Designing a minibinder for a DUF4160 domain-containing protein

The target was a DUF4160 domain-containing protein from Pseudomonadota.

Target sequence: MPTLLKIKGYRFYFHSNELGEPPHVHVDKDGRSAKFWLESVTVARNHHLTSLELREIGRIISSHRIDFIGRWHEHFDSH

Starting binder: QEDELDILIDILEAIQDPLPRLSYRLRRRGDTATAAIIQRQIREVQRLLVEAIERADRAARRRRAAARQ

Predicted complex (target, then binder):
Amino acid sequence: MPTLLKIKGYRFYFHSNELGEPPHVHVDKDGRSAKFWLESVTVARNHHLTSLELREIGRIISSHRIDFIGRWHEHFDSH
Amino acid sequence: QEDELDILIDILEAIQDPLPRLSYRLRRRGDTATAAIIQRQIREVQRLLVEAIERADRAARRRRAAARQ
């Protein structure tokens, strides 16, 4: 499903929801990527993003956290 | 070699998948006290993971600089 946000070369998007997963977002930049849990704002998986990039992504997610979680439930919850 | 650092990163990443899933399940069942304990550990593991990645990034930069000699 679609892009939630593009900022500073990062693209934030939802990928898929395995049944019963907590809210999470994928982020990519220049062929590198990570998955973050939205409730804790922590890295679930990192594919070659640097420590500085992960901290910057964490700050961006923190500032959009409520919106991203709300959009997660709109997108994936049963209706 | 920084094999130990790579092992540490692998271990910390392996923890950061199941712990948030468990915390989420506990909250949905109403056990917010246990979920809060786990959430504090998730944050500490995250801090260690990012630090370990930073150390690996620095080591890689030093190796590239030395190789240009």
């Amino acid at each position: 499903m679609p892009t939630l946000l593009k900022i500073k070369g990062y693209r934030f998007y939802f990928h898929s929801n395995e049944l019963g997963e907590p809210p999470h977002v994928h982020v990519d930049k220049d062929g590198r990527s990570a998955k973050f849990w939205l409730e804790s704002v922590t890295v679930a998986r990192n594919h070659h993003l640097t420590s500085l990039e992960l901290r910057e992504i964490g700050r961006i997610i923190s500032s959009h956290r409520i919106d991203f979680i709300g959009r997660w439930h709109e997108h994936f919850d049963s209706h | 070699q920084e094999d130990e650092l790579d092992i540490l990163i692998d271990i910390l990443e392996a923890i950061q998948d199941p712990l948030p899933r468990l915390s989420y399940r506990l909250r949905r069942r109403g056990d917010t006290a246990t979920a809060a304990i786990i959430q504090r550990q998730i944050r500490e593991v995250q801090r260690l993971l990012v630090e370990a990645i930073e150390r690996a990034d620095r080591a890689a930069r030093r190796r590239r600089a030395a190789a240009r000699q």

All structures and binding effects described here were computed, and none was measured.

Round 1 gave the binder leucine in place of Asp17 and Glu51, valine in place of Ile42 and tyrosine in place of Val50. The variant was expected to be a weaker binder. Tyr50 extended from the target's Arg55 to Val43 and Leu54, but the binder's Leu17 made only glancing contacts and Leu51 none that held. The contacts did not explain the decline, and the starting design remained the parent sequence.

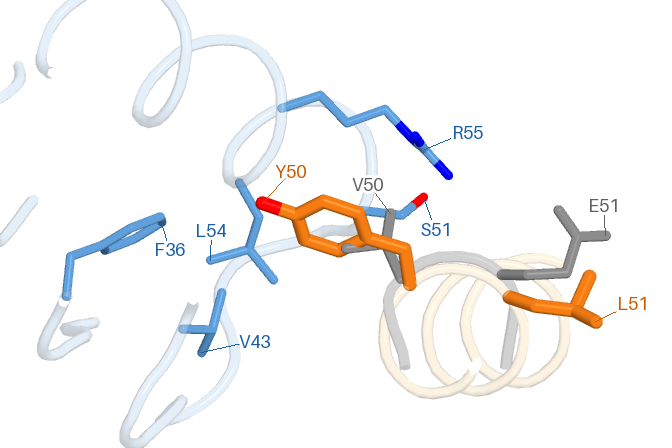
Tyrosine in place of Val50 and leucine in place of Glu51 near target Val43, Leu54 and Arg55, with old side chains gray, new ones orange and target residues blue. Here and below, any dashes link polar atoms that lie close in one sampled model; the text goes by what most predictions agree on, which may be fewer bonds.

Round 2 put valine in place of the binder's Pro20, and a stronger binder was expected. Proline had rested against target Trp37, whereas valine reached Pro22 as well, while binder Glu13 gained a hydrogen bond to the backbone of target Asn46. Better nonpolar coverage, and perhaps a more regular first helix without proline, could explain the gain. The change was kept.

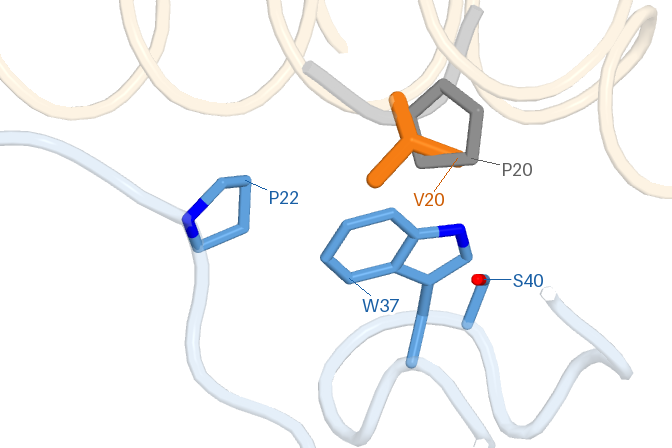
Valine in place of Pro20, with target Pro22, Trp37 and Ser40.

Round 3 tried tyrosine in place of Ile53 in the binder's second helix. This too was expected to be a stronger binder. Isoleucine had met the target's Ser51 and Leu54; tyrosine retained Leu54 and lay against Val43 and Asn46. The longer aromatic side chain probably bridged the target's strand and helix better, and it joined the parent sequence.

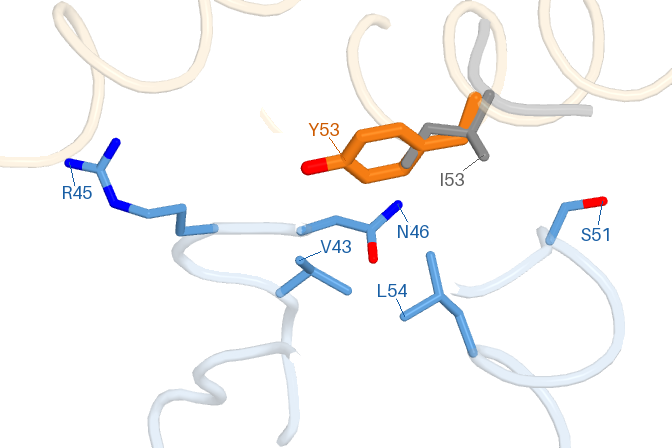
Tyrosine in place of Ile53, with target Val43, Asn46, Ser51 and Leu54.

Round 4 combined tryptophan in place of Gln16, glycine in place of Arg21, histidine in place of Gln46 and glutamate in place of Tyr53. A far weaker binder was expected, and it was dropped. No reliable complex emerged. The binder's glutamines had hydrogen-bonded to the target backbone around Val43, and its arginine had paired with target Glu18 and Glu21, so several supports were disturbed together.

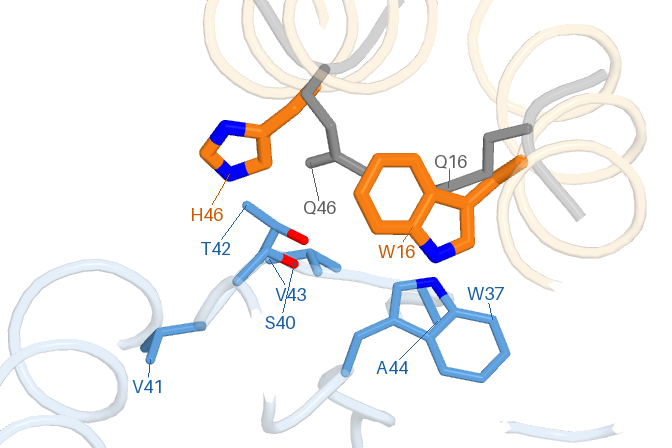
Tryptophan in place of Gln16 and histidine in place of Gln46, laid onto the parent's pose beside target Trp37, Thr42 and Val43.

Round 5 tested only isoleucine in place of the binder's Gln16. The variant was expected to be a much weaker binder and was set aside. Glutamine had hydrogen-bonded to target Trp37 and the backbone of Val43 and Ala44, while isoleucine merely grazed that area. Binder Glu13 also lost its hold on target Arg45 and Asn46, suggesting that this parent sequence relied on a linked polar network.

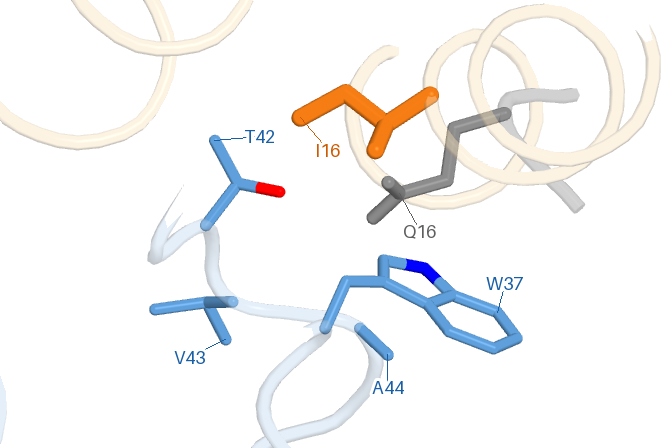
Isoleucine in place of Gln16, with target Trp37, Thr42, Val43 and Ala44.

In round 6, lysine in place of the binder's Glu13 gave what was expected to be a far weaker binder. Glutamate had formed a salt bridge with target Arg45 and a hydrogen bond to the Asn46 backbone. Lysine kept neither and brought a positive charge near the arginine, a plausible added penalty. The parent sequence stood.

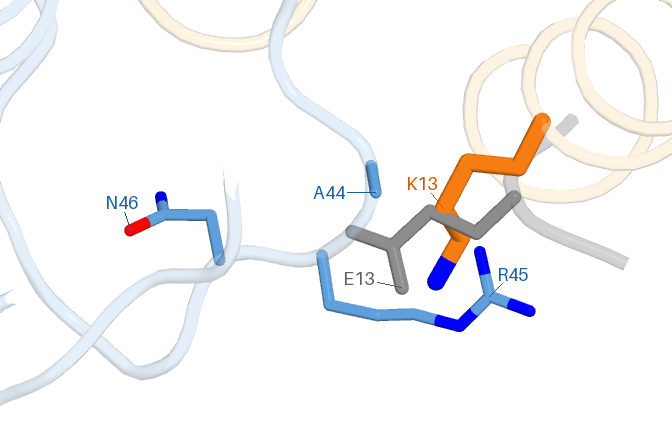
Lysine in place of Glu13, with target Ala44, Arg45 and Asn46.

Round 7 introduced aspartate in place of Glu13 and Glu54, and alanine in place of Asp17 and Arg21. The expectation was a much weaker binder, so nothing was kept. Its placement on the target was uncertain. Binder residues 13, 21 and 54 had all formed salt bridges, and shortening them together may have cost too much charge pairing.

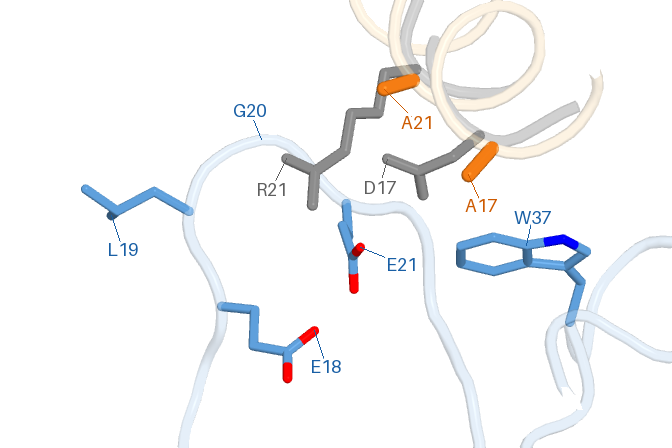
Alanine in place of Arg21 and Asp17, with target Glu18, Glu21 and Trp37.

Round 8 brought isoleucine in place of Glu13, tryptophan in place of Tyr24, phenylalanine in place of Gln39 and methionine in place of Val50. The result was expected to be a stronger binder. Binder positions 39 and 50 had lacked steady partners; now Phe39 met target Ser40, and Met50 lay along target Ser51, Leu54 and Arg55. Binder Trp24 still covered the target's Pro22 and Pro23 and added His73. The added packing may have outweighed the loss of Glu13's polar contacts, though no single change could be credited. All four were carried forward.

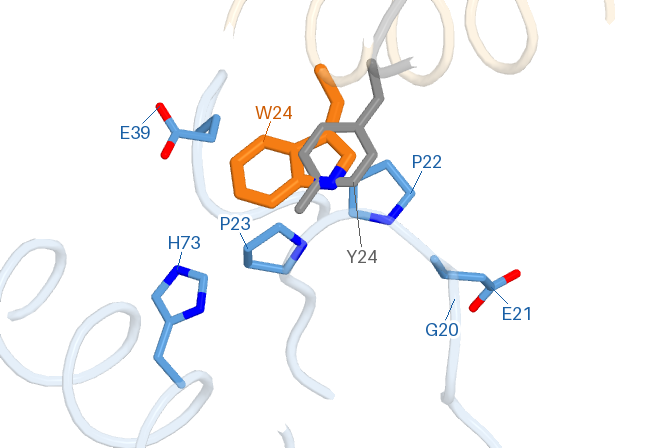
Tryptophan in place of Tyr24, with target Pro22, Pro23, Glu39 and His73.

Round 9 used valine in place of Ile13, isoleucine in place of Met50, threonine in place of Tyr53 and glutamine in place of Asp57. This variant was expected to be a far weaker binder and was discarded. It had no dependable docked structure. The binder's original residues at 50, 53 and 57 had all gathered around target Ser51, so that patch may have lost its support.

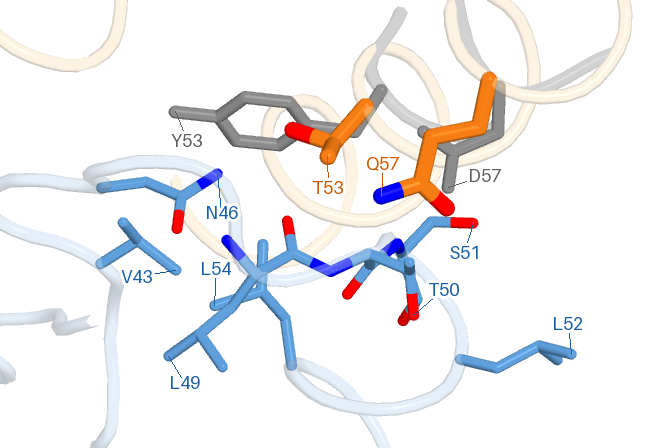
Glutamine in place of Asp57 and threonine in place of Tyr53, laid onto the parent's pose near target Asn46, Ser51 and Leu54.

Round 10 placed isoleucine in place of the binder's Asp57, and a much weaker binder was expected. Aspartate had hydrogen-bonded to both the backbone and side chain of target Ser51, which isoleucine's side chain cannot do. It leaned on target Leu52 and Arg55 instead, and binder Arg61 came close to the like-charged Arg55. Losing the polar anchor probably let the binder shift. Asp57 stayed.

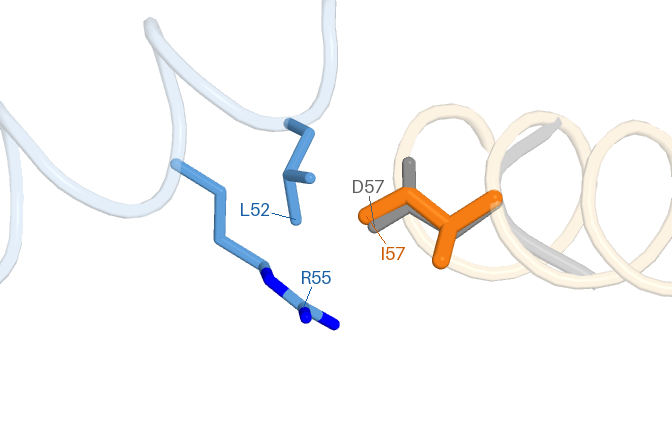
Isoleucine in place of Asp57, with the old binder laid onto the new pose beside target Leu52 and Arg55.

Round 11 combined isoleucine in place of Gln16, arginine in place of Pro18, alanine in place of Arg47 and lysine in place of Ala60. It was expected to yield a stronger binder and became the parent sequence. Binder Ile16 rested on target Thr42 without glutamine's hydrogen bond, and binder Leu49 gained contact with target Val43. The other changed residues had no steady target partners, though removing proline may have steadied the helix. Isoleucine was perhaps tolerated here, unlike in round 5, because the polar network of binder Glu13 and Gln16 had largely gone in round 8.

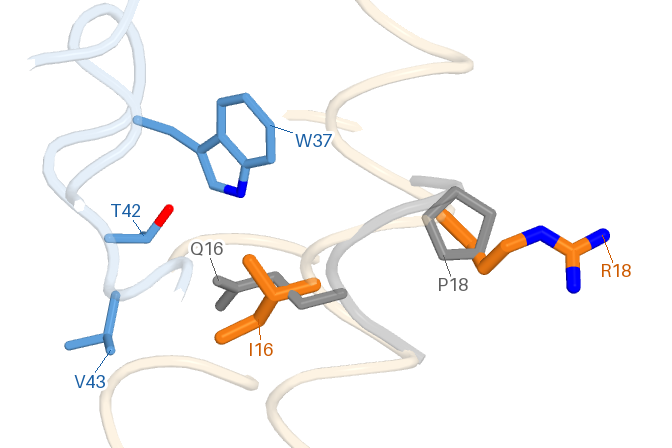
Isoleucine in place of Gln16 and arginine in place of Pro18, with target Trp37, Thr42 and Val43.

Round 12 tried asparagine in place of Arg21, lysine in place of Phe39, leucine in place of Gln46 and serine in place of Met50. The outcome was an expected far weaker binder, which was rejected. No trustworthy arrangement was found. The changes removed side chains that had paired with target Glu21, bonded to its Val43 backbone and covered its Ser40 and Leu54, so the cause could not be narrowed.

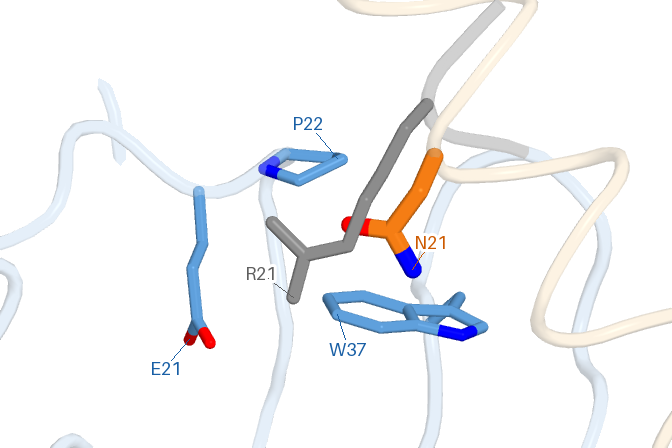
Asparagine in place of Arg21, with target Glu21, Pro22 and Trp37.

Round 13 put histidine in place of Trp24, threonine in place of Arg27, arginine in place of Gln41 and leucine in place of Arg43. Expected binding was about the same, and the parent sequence was retained. Binder His24 reached only target Pro22, while the salt bridge to target Glu39 and the hydrogen bonds to its Ser40 and Val41 backbone vanished. Those contacts appeared dispensable in this combination.

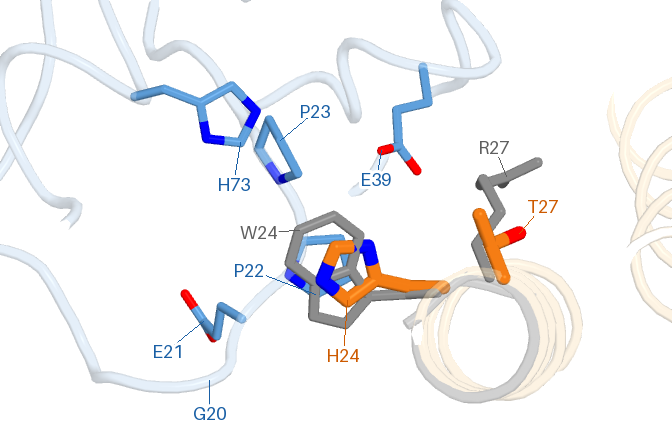
Histidine in place of Trp24 and threonine in place of Arg27, with target Pro22, Pro23 and Glu39.

In round 14, aspartate in place of the binder's Glu54 left predicted binding essentially unchanged. The shorter acid preserved the salt bridge to target Arg55 and traded packing against Ser51 for a hydrogen bond to it. Either acid seemed to serve, and glutamate stayed.

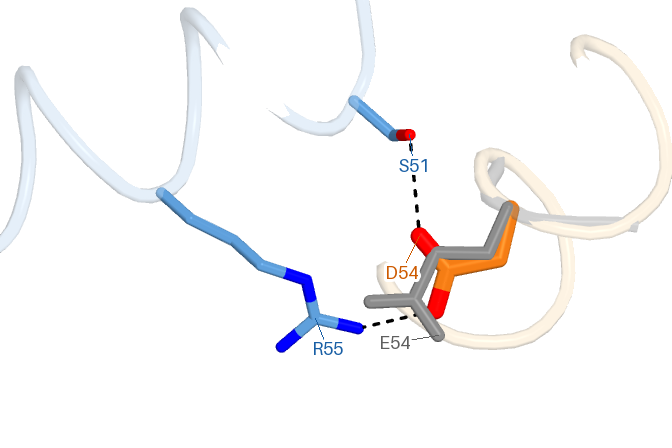
Aspartate in place of Glu54, with target Ser51 and Arg55.

Round 15 introduced glutamine in place of Arg21 and Ile42, serine in place of Gln46 and isoleucine in place of Met50. The variant was expected to be a much weaker binder and went no further. Binder Gln21 lost the salt bridge to target Glu21, Ser46 missed the target's Val43 backbone, and Ile50 no longer reached target Ser51. A new hydrogen bond from binder Gln42 to target Ser40 apparently did not compensate.

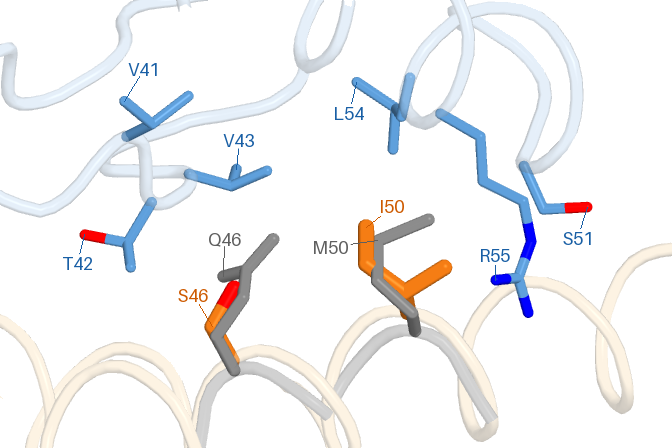
Isoleucine in place of Met50 and serine in place of Gln46, with target Thr42, Val43, Ser51 and Leu54.

Round 16 tested valine in place of Ile13, alanine in place of Val20, phenylalanine in place of Arg27 and arginine in place of Gln46. A weaker binder was expected, leaving the parent sequence intact. Binder Ala20 fell short of target Pro22, and Phe27 could not pair with target Glu39. Binder Arg46 bonded to the target's Ser40 and Val41 backbone instead of Val43, seemingly displacing binder Arg43 rather than adding support.

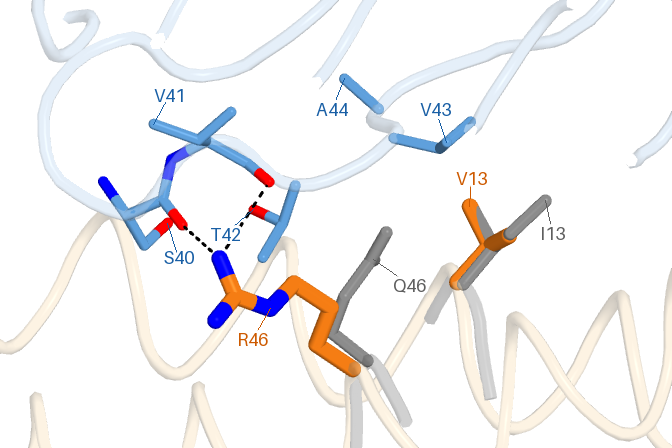
Arginine in place of Gln46 and valine in place of Ile13, with target Ser40, Val41, Thr42 and Val43.

Round 17 used methionine in place of Val20, isoleucine in place of Arg27, glutamine in place of Tyr53 and asparagine in place of Asp57. This was expected to be a far weaker binder and was not adopted. Binder Met20 extended to target Glu39, but Ile27 lost the salt bridge there. Binder Gln53 only skimmed the surface tyrosine had covered, and Asn57 bonded to the side chain of target Ser51 but not its backbone. A looser hold on that helix was a likely contributor.

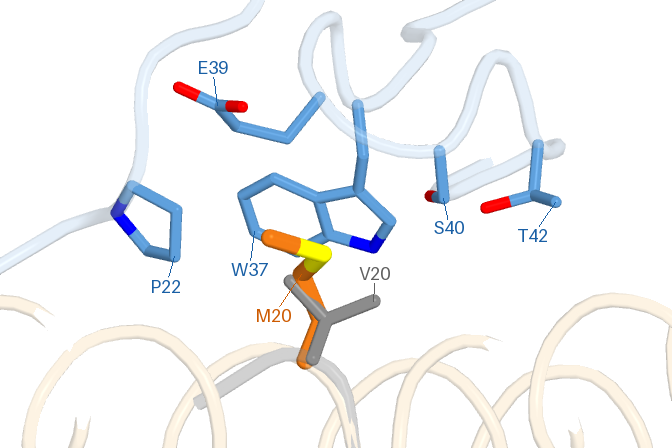
Methionine in place of Val20, with target Pro22, Trp37 and Glu39.

The best design was the round 11 sequence, carrying the changes from rounds 2, 3, 8 and 11. It was expected to be a far stronger binder than the start, with a confidently modelled interface.

Final binder: QEDELDILIDILIAIIDRLVRLSWRLRRRGDTATAAIIFRQIREVQALLMEAYERADRAKRRRRAAARQ

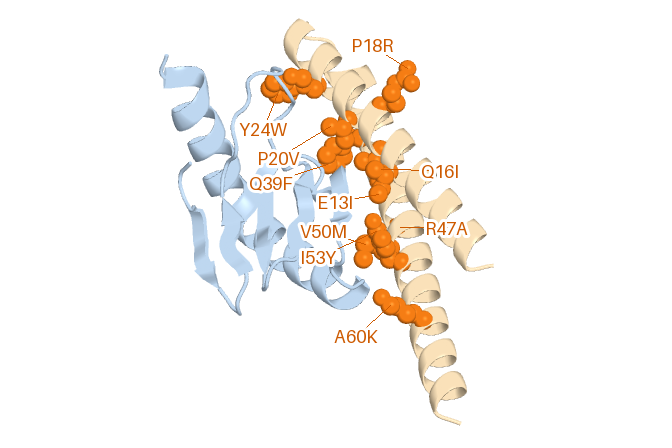
The final complex, with the target pale blue, the binder pale orange and side chains that differ from the start as orange spheres.

The predictions favored valine at binder position 20 against target Pro22 and Trp37, tyrosine at 53 across target Asn46 and Leu54, and aspartate at 57 bonded to target Ser51. Either acid at binder position 54 paired with target Arg55. With less certainty, since they changed only in groups, they favored binder Arg21 opposite target Glu21, Gln46 at the target's Val43 backbone, Met50 along the target's helix and Phe39 by its Ser40. They disfavored proline at binder position 20, lysine at 13, isoleucine at 57 and stripping several anchors at once. Nonpolar residues at binder positions 13 and 16 were favored only alongside other changes.